Side-chain swaps in an antibody Fv against a Leuconostoc DUF3892 protein

The target, a DUF3892 domain-containing protein from Leuconostoc: MGRYLVYEVKYVENQISGYKHIDRVKAFNEDSGSNLEFTREEVVDHLRQAYLYNTKFYTYFKKNGVWTVGQQIILFEGKYITTVSNNKKEDNLGELPEY

The starting Fv: VH: QVQLVQSGAEVKKPGSSVKVSCKASGYTVADYATHWVRQAPGQGLEWIGYILLKYGKTEYNQKFKDKATITADESTNTAYMELSSLRSEDTAVYYCARYDFFGTYWGQGTLVTVSS VL: DIQMTQSPSTLSASVGDRVTITCSASSSDIFYHWYQQKPGKAPKLLIYTTSDLASGVPARFSGSGSGTEFTLTISSLQPDDFATYYCHQNFNDRATFGQGTKVEVK

The two are predicted to dock like this:
Amino acid sequence: MGRYLVYEVKYVENQISGYKHIDRVKAFNEDSGSNLEFTREEVVDHLRQAYLYNTKFYTYFKKNGVWTVGQQIILFEGKYITTVSNNKKEDNLGELPEY
Amino acid sequence: QVQLVQSGAEVKKPGSSVKVSCKASGYTVADYATHWVRQAPGQGLEWIGYILLKYGKTEYNQKFKDKATITADESTNTAYMELSSLRSEDTAVYYCARYDFFGTYWGQGTLVTVSS
Amino acid sequence: DIQMTQSPSTLSASVGDRVTITCSASSSDIFYHWYQQKPGKAPKLLIYTTSDLASGVPARFSGSGSGTEFTLTISSLQPDDFATYYCHQNFNDRATFGQGTKVEVK
């Protein structure tokens, strides 16, 4: 439950296509003040059933040394985790730090 | 600006109870967890638990589950922690806090002294 | 619950010394905060997310680490730095503190 600020991402690369997909993310729960890690599957489940989980995800990053809430994270075509609706079939949280 | 102001020091007898208040300003207390932390004289910090009214959620350190009751009142924008069946080892400074990503907002602390 | 163990428990040092405090966690892939506390005062945040300096904290403080091992370093100890230091984590809805490291005058 709550608003999650995603501040780090771990990608894995598809060995055939070369496209990346998210393995997991680190997020801060704004409401509880707790940190936690979500697997890709957990993020997808929350985004598909947002009304059931009452959960929203945003990117969170430093911009000129100041922590800034980015765009809402959505599912594109029901399966790609992204901050943009685009024509690319790939996960994309922009320029978040990778771990 | 976010601020947490706690009630004043208390001197209590063993077996009694005490209720410490933590008034929030600069935000709505129901929207964020209020955490409680204690520090006995000459000892380190111990996390007690939190309340998050927005989701009707409380969490407790198992050590304090039968000692502390954490509540909050939206109408006064105030969180509370009640300690029951006080013993001398409950003598400590009790802090309320709100955790943020890049900082923590602390109350000033409330000394509770339990003595016969 | 994630257990946090600090080392050393007490450290005697002189002004100008390089001071290093370590914190070990029972679980990996969390991040840590470091607090400074002086007698009679609430803790003051020094470092968040392992290595980021809190606002107004002098550059002589730095944090580093990964996995289960994390350090706080004071590059050149100043008189104002004699205090007790705590590592802290708030992962998975449950917060824990290290037992503290007292930095005292030699």
């Amino acid at each position: 439950m709550g608003r999650y600020l995603v501040y780090e991402v771990k990608y894995v690369e598809n060995q055939i296509s070369g496209y990346k997909h998210i393995d997991r993310v680190k997020a801060f729960n704004e409401d509880s003040g707790s940190n936690l890690e979500f697997t890709r599957e957990e993020v997808v489940d929350h985004l598909r059933q947002a009304y059931l989980y009452n959960t929203k995800f945003y990117t969170y990053f430093k911009k000129n040394g100041v922590w800034t809430v980015g765009q809402q994270i959505i599912l594109f075509e029901g399966k790609y985790i992204t901050t943009v609706s685009n024509n690319k079939k790939e996960d994309n949280l922009g320029e978040l730090p990778e771990y | 600006q976010v601020q947490l102001v706690q009630s004043g020091a208390e001197v209590k007898k063993p077996g009694s109870s005490v209720k410490v208040s933590c008034k929030a300003s600069g935000y709505t207390v129901a929207d964020y967890a209020t955490h409680w932390v204690r520090q006995a004289p000459g000892q380190g910090l111990e996390w007690i638990g939190y309340i998050l009214l927005k989701y009707g959620k409380t969490e407790y350190n198992q050590k304090f589950k039968d000692k502390a009751t954490i509540t909050a009142d939206e109408s006064t924008n105030t969180a509370y922690m009640e300690l029951s069946s006080l013993r001398s080892e409950d003598t400590a400074v009790y802090y309320c806090a709100r955790y943020d990503f890049f900082g923590t907002y602390w109350g000033q602390g409330t000394l509770v002294t339990v003595s016969s | 619950d994630i257990q946090m163990t600090q080392s050393p428990s007490t450290l005697s040092a002189s002004v100008g010394d390089r001071v290093t405090i370590t914190c070990s966690a029972s679980s990996s892939d969390i991040f840590y905060h470091w607090y400074q506390q002086k007698p009679g005062k609430a803790p003051k945040l020094l470092i968040y997310t392992t290595s980021d300096l809190a606002s107004g904290v002098p550059a002589r403080f730095s944090g580093s680490g990964s996995g289960t091992e994390f350090t706080l370093t004071i590059s050149s100890l100043q008189p104002d730095d004699f205090a007790t230091y705590y590592c802290h984590q708030n992962f998975n809805d449950r917060a824990t503190f290290g037992q503290g490291t007292k930095v005292e005058v030699k």

The site centred on a target hairpin running from Phe28 to Glu37, with Glu30, Asp31 and Ser32 in its turn. Nearby, target Tyr7, Tyr60 and Trp67 formed an aromatic patch with Phe28. In the starting design, CDR-H1 and CDR-H2 met the turn, CDR-L3 ran along the strand after it, and CDR-H3 reached the patch.

Binder residues are marked VH or VL and numbered sequentially along each chain. Every structure and binding effect described here was predicted by computation, not measured. Each mutant was made from, and compared with, the best design so far, called the incumbent.

1. VH Leu52Asn replaced a CDR-H2 leucine that lay against target Asp31 and Ser32. The mutant ranked far worse, and no reliable placement on the target emerged. An amide may have been poorly accommodated beside the turn, but there were no contacts from which to confirm this.

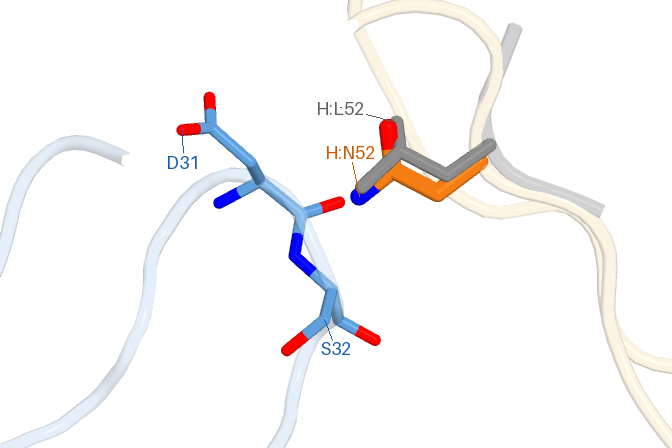
VH Leu52Asn, overlaid on the earlier design's pose, with the old side chain in gray, the new one in orange and target Asp31 and Ser32 in blue. In every panel, a dashed line is a polar contact in that particular model; the text goes by what most predictions agree on, which may be fewer bonds.

2. VL Phe31Pro removed a CDR-L1 ring that touched target Tyr7 and Asn35. Predicted affinity rose, and the mutant became the incumbent. Proline kept only the contact with Asn35. Since the gain came with no added contact, it may have reflected a stiffer loop or relief from an awkwardly bulky ring.

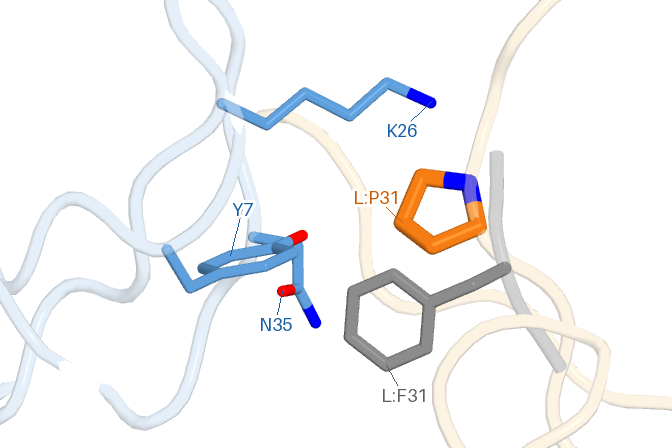
VL Phe31Pro with target Tyr7, Lys26 and Asn35.

3. VH Tyr99Pro changed the CDR-H3 residue resting on target Gly33. The predicted effect was negative. Proline still reached Gly33, and VL Asp93 gained a hydrogen bond to target Ser34, so the contacts did not account for the loss. A flat ring may have covered the exposed glycine backbone better, or proline may have strained the loop.

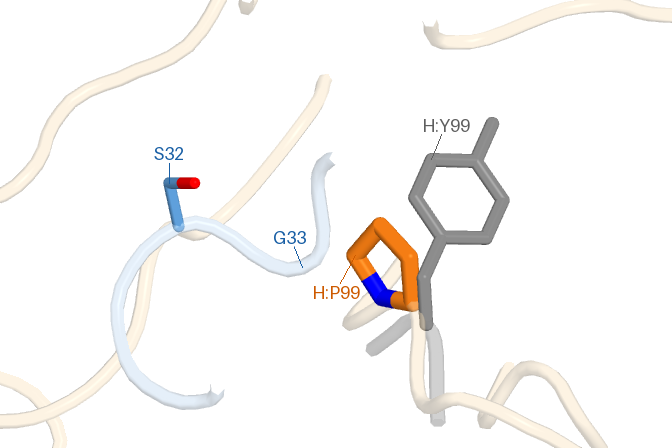
VH Tyr99Pro with target Ser32 and Gly33.

4. VH Thr104Ile altered a CDR-H3 position that had no lasting contact with the target. The ranking hardly moved, and the incumbent stayed. Isoleucine made no steady contact either, and the loss of packing between VL Thr49 and target Tyr7 carried no evident cost.

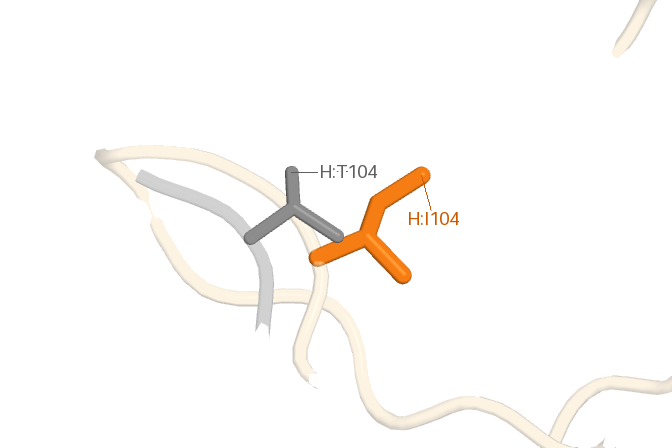
VH Thr104Ile, with no target residue near enough to draw.

5. VH Asp100Pro replaced a CDR-H3 aspartate that only grazed target Phe28. Predicted affinity fell sharply, and the complex could not be modelled with confidence. So faint a contact was unlikely to explain so large a loss. More probably, proline, which restricts backbone rotation and lacks an amide hydrogen, disturbed the shape of the loop.

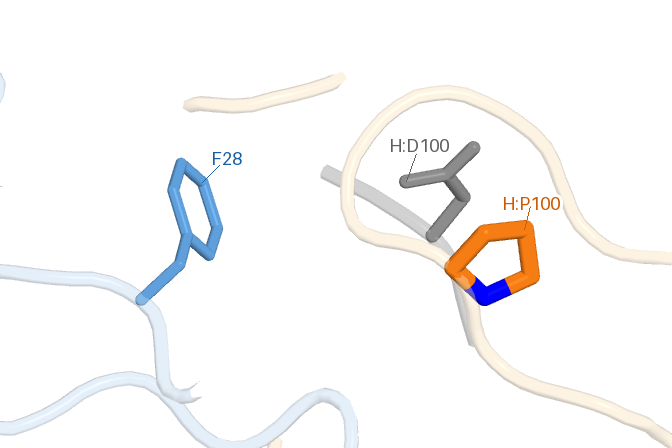
VH Asp100Pro with target Phe28.

6. VL Asn90Gly removed the side chain of a CDR-L3 residue that hydrogen-bonded to target Gly33, Ser34 and Asn35, largely through backbone groups. This mutant ranked worse. Glycine lost those bonds and merely brushed target Asn35 and Leu36. VL Asn92 gained packing against Leu36 but lost its bond to Ser34, VL Phe91 left Asn35, and VH Tyr55 lost its bond to target Asp31. The asparagine had probably helped keep CDR-L3 aligned with the target strand.

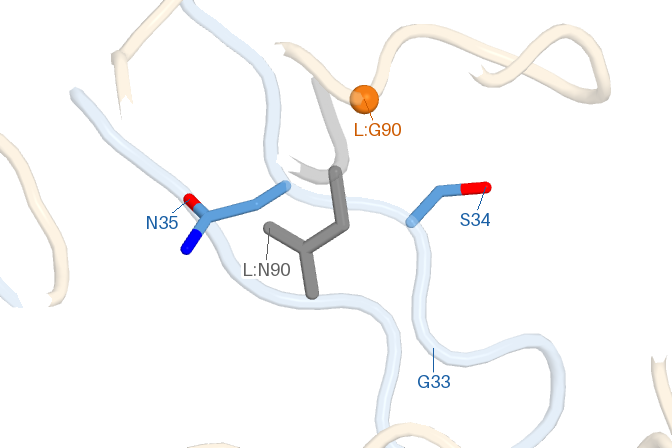
VL Asn90Gly with target Gly33, Ser34 and Asn35.

7. VH Phe101Lys exchanged the CDR-H3 ring seated among target Tyr7, Phe28, Tyr60 and Trp67. The predicted effect was strongly negative. Lysine still lay against Tyr7, Phe28 and Tyr60 but missed Trp67. A flexible chain was probably a poor substitute for ring-to-ring packing, and its charge would have been costly to withdraw from water.

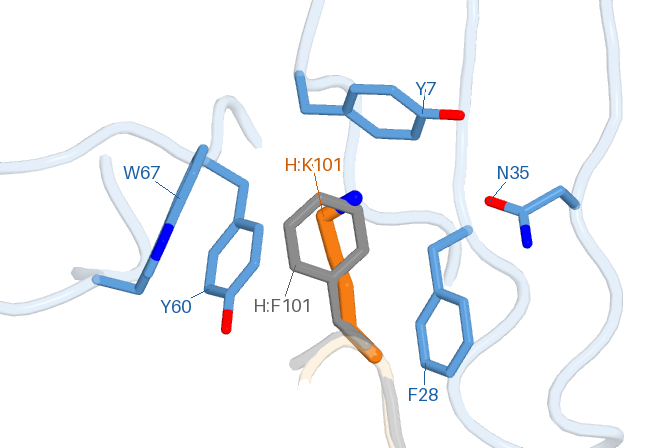
VH Phe101Lys with target Tyr7, Phe28, Asn35, Tyr60 and Trp67.

8. VH Leu52Ser shortened the CDR-H2 side chain that leaned on target Asp31 and Ser32. Predicted affinity was essentially unchanged, and the swap was not kept. Serine had no steady contact, and VH Tyr32 left target Glu30. However, VH Tyr50 now touched target Ser32, VH Lys54 packed against target Asp31, and VL Asp93 gained a bond to target Ser34, perhaps in compensation. The leucine thus seemed dispensable, which suggested that the loss in mutant 1 was peculiar to asparagine.

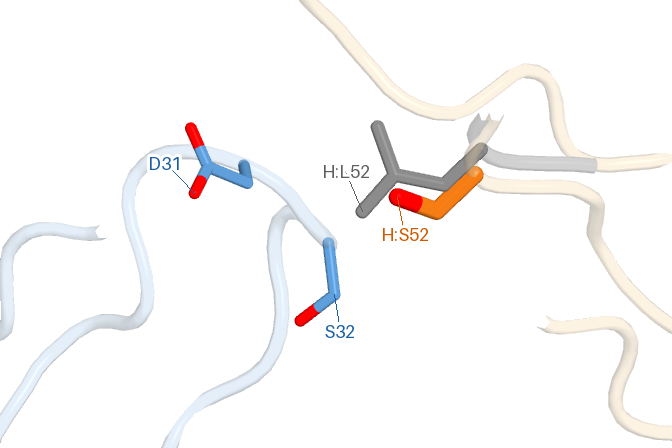
VH Leu52Ser with target Asp31 and Ser32.

9. VH Phe101Leu put an aliphatic side chain in place of the ring contacting target Tyr7, Phe28, Tyr60 and Trp67. It ranked far below the incumbent and gave no trustworthy bound structure. Hydrophobicity alone apparently did not satisfy the patch, since leucine is nonpolar but lacks the reach and flat face of phenylalanine.

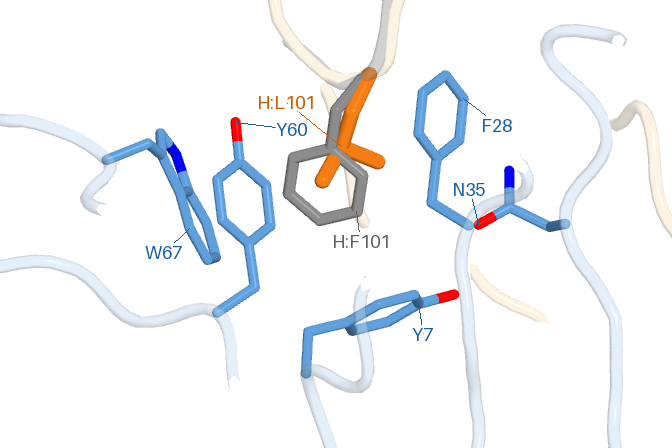
VH Phe101Leu with target Tyr7, Phe28, Asn35, Tyr60 and Trp67.

10. VH Phe101Ala cut the same side chain, in the target's aromatic patch, back to a methyl group. A steep fall in predicted affinity followed, and the position of the Fv became uncertain. Alanine presumably left the patch unfilled. With charged, aliphatic and small replacements all faring badly, the ring itself appeared to matter.

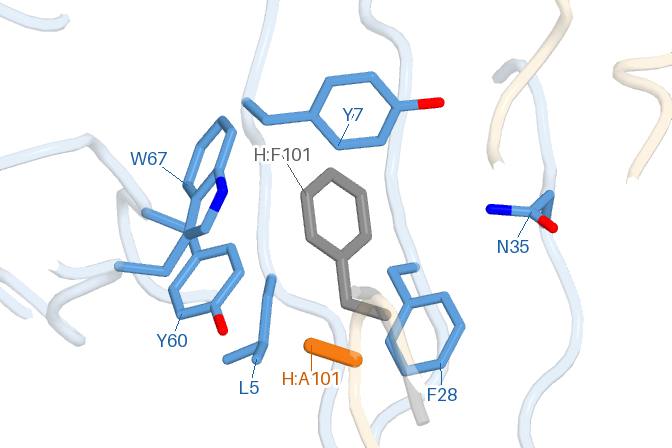
VH Phe101Ala with target Leu5, Tyr7, Phe28, Asn35, Tyr60 and Trp67.

11. VH Asp31Tyr changed a CDR-H1 aspartate in marginal contact with the target's own Asp31. The predicted effect was neutral, so the incumbent stood. Tyrosine made equally slight contact. The position was probably too peripheral for either the removal of a like charge or the addition of a ring to count.

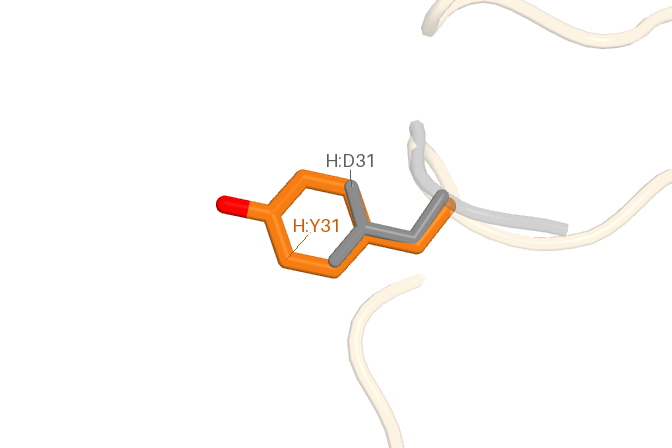
VH Asp31Tyr, with no target residue near enough to draw.

12. VH Tyr32His replaced a CDR-H1 ring that rested against target Glu30. The mutant ranked about level with the incumbent and was set aside. Histidine hydrogen-bonded to the backbone of Glu30, while VL Thr49 lost its contact with target Tyr7. The new bond and the lost packing may have roughly balanced.

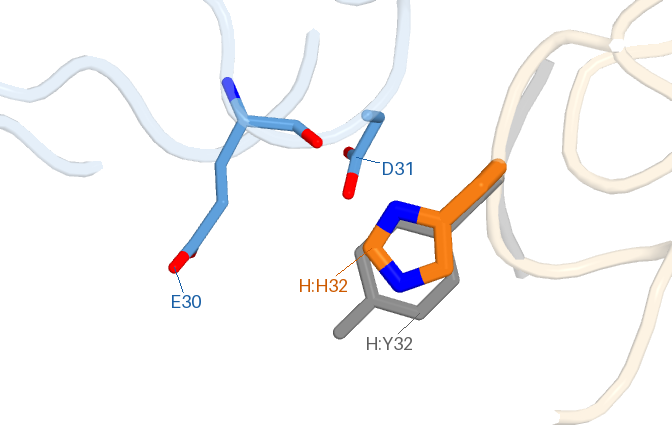
VH Tyr32His with target Glu30 and Asp31.

13. VL Asn90Asp placed an acid of similar shape at the CDR-L3 position bonded to target Gly33, Ser34 and Asn35. Predicted affinity fell. Aspartate kept the bonds to Asn35 but lost those to Gly33 and Ser34. VL Asn92 also lost its bond to Ser34, although VL Asp93 gained one. Unlike an amide, a carboxylate cannot donate a hydrogen bond to a backbone carbonyl, and a missing side-chain donor would fit the glycine result too.

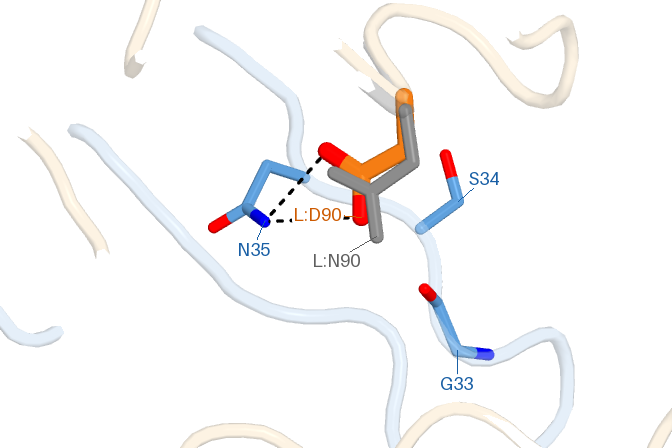
VL Asn90Asp with target Gly33, Ser34 and Asn35.

14. VH Asp100Val exchanged the CDR-H3 aspartate at the fringe of target Phe28. The mutant ranked better and took over as the incumbent. Valine touched Phe28 just as lightly, leaving the gain unexplained by contacts. Removing a charge beside the aromatic patch may have eased burial of the loop, without the backbone constraint of proline.

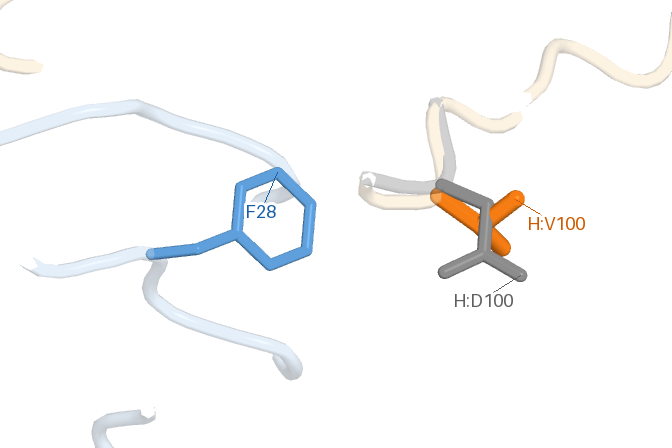
VH Asp100Val with target Phe28.

15. VH Tyr55Arg + VL Tyr48Arg + VL Asn90Asp altered both chains. VH Tyr55, in CDR-H2, had touched target Met1 and Gly2 and both packed against and hydrogen-bonded to target Asp31. The framework residue VL Tyr48 had packed and bonded with target Trp67, and VL Asn90 had held target Gly33 to Asn35. The predicted effect was negative and large. VH Arg55 formed a salt bridge with target Asp31 and bonded to the backbone of target Tyr53 and Asn54. VL Arg48 left Trp67 for target Phe28 and Asn35, while VL Asp52 engaged target Lys62 and Trp67. VL Asp90 touched Ser34 and still bonded to Asn35, but backbone bonds between CDR-L3 and that strand were lost. The new polar contacts apparently could not repay these losses. Asn90Asp had been unfavorable alone, but the share of each arginine remained unknown.

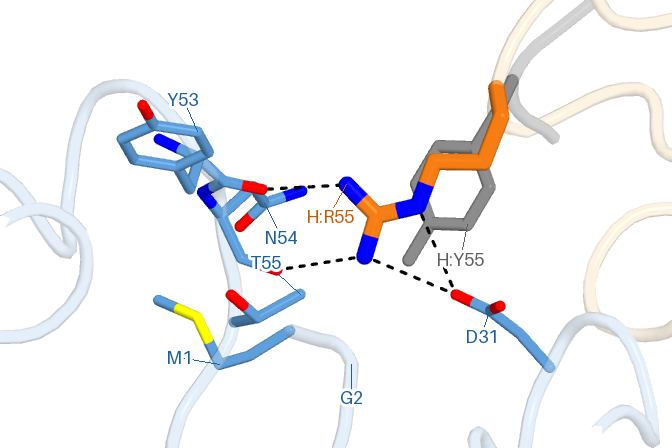
VH Tyr55Arg with target Met1, Gly2, Asp31, Tyr53, Asn54 and Thr55.

16. VH Phe102Asn removed a CDR-H3 ring that lay on target Trp67. Predicted affinity held about steady, and the incumbent was retained. Asparagine only skimmed Trp67, so this ring seemed to contribute much less than its neighbor, VH Phe101.

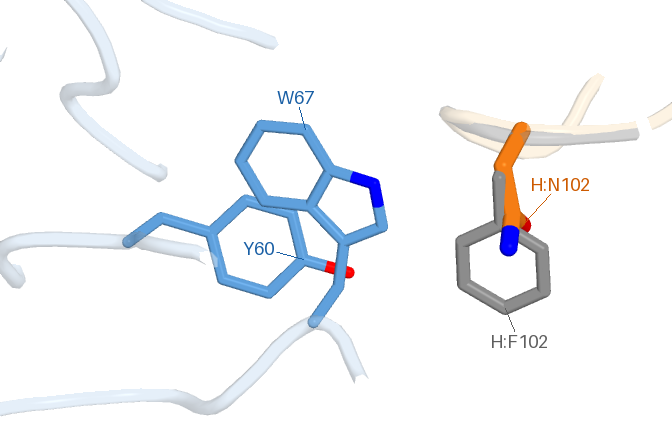
VH Phe102Asn with target Tyr60 and Trp67.

17. VH Tyr55Asp + VH Phe102Asp + VL Asp52Ser replaced the tyrosine against target Met1, Gly2 and Asp31, the ring on target Trp67, and a CDR-L2 aspartate that by then only grazed target Lys62 and Trp67. The predicted effect was positive, and all three swaps were carried forward. VH Asp55 sat near the like charge of target Asp31, VH Asp102 packed against Trp67, and VL Ser52 had no persistent contact. VH Lys54 gained packing on target Asp31, whereas VH Leu52 left target Ser32 and VL Asp29 lost a backbone bond to target Lys26. These contacts did not explain the improvement, and no single swap could be credited.

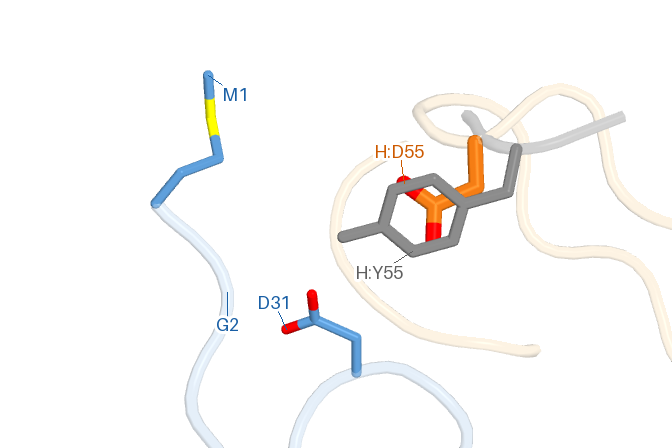
VH Tyr55Asp with target Met1, Gly2 and Asp31.

18. VH Thr104Val exchanged a hydroxyl for a methyl group at a CDR-H3 position with no steady hold on the target. The ranking was much the same, and threonine was kept. Valine likewise stayed off the interface, which probably explained why it mattered as little as isoleucine had.

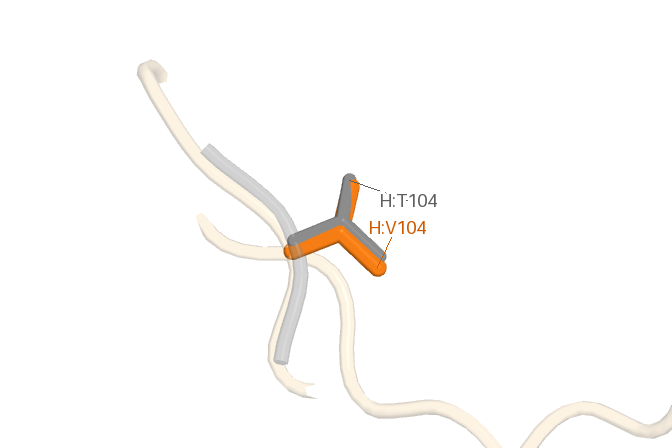
VH Thr104Val, with no target residue near enough to draw.

The best design overall was mutant 17, which carried VH Tyr55Asp + VH Asp100Val + VH Phe102Asp + VL Phe31Pro + VL Asp52Ser. It ranked far better than the starting Fv, and its interface was predicted with confidence.

Its sequence: VH: QVQLVQSGAEVKKPGSSVKVSCKASGYTVADYATHWVRQAPGQGLEWIGYILLKDGKTEYNQKFKDKATITADESTNTAYMELSSLRSEDTAVYYCARYVFDGTYWGQGTLVTVSS VL: DIQMTQSPSTLSASVGDRVTITCSASSSDIPYHWYQQKPGKAPKLLIYTTSSLASGVPARFSGSGSGTEFTLTISSLQPDDFATYYCHQNFNDRATFGQGTKVEVK

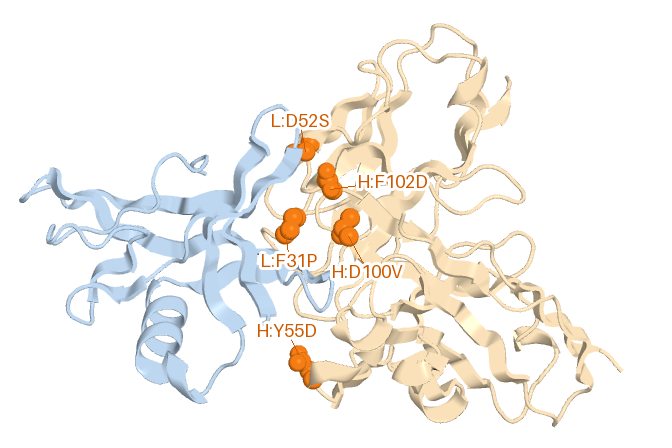
The whole final complex, with the target in pale blue, the binder in pale orange and the side chains that differ from the start as orange spheres.

Against this target, the predictions favored two anchors. One was an aromatic ring at VH 101, where phenylalanine sat among target Tyr7, Phe28, Tyr60 and Trp67. The other was a neutral amide at VL 90, where asparagine helped CDR-L3 hydrogen-bond along target Gly33 to Asn35. Around these, they favored tyrosine over proline at VH 99, uncharged valine at VH 100 and proline at VL 31. Aspartates at VH 55 and VH 102 with serine at VL 52 were supported only as a set. VH Ala33, His35 and Lys54 held the target's turn in the final model, though none was varied.

The predictions disfavored lysine, leucine or alanine at VH 101, proline at VH 99 or VH 100, glycine or aspartate at VL 90, asparagine at VH 52, and the combination that put arginines at VH 55 and VL 48. They were indifferent to serine at VH 52, asparagine at VH 102, and the swaps tried at VH 31, VH 32 and VH 104. Overall, they favored preserving the ring in the aromatic patch and the bonds along the strand while adjusting the residues around them.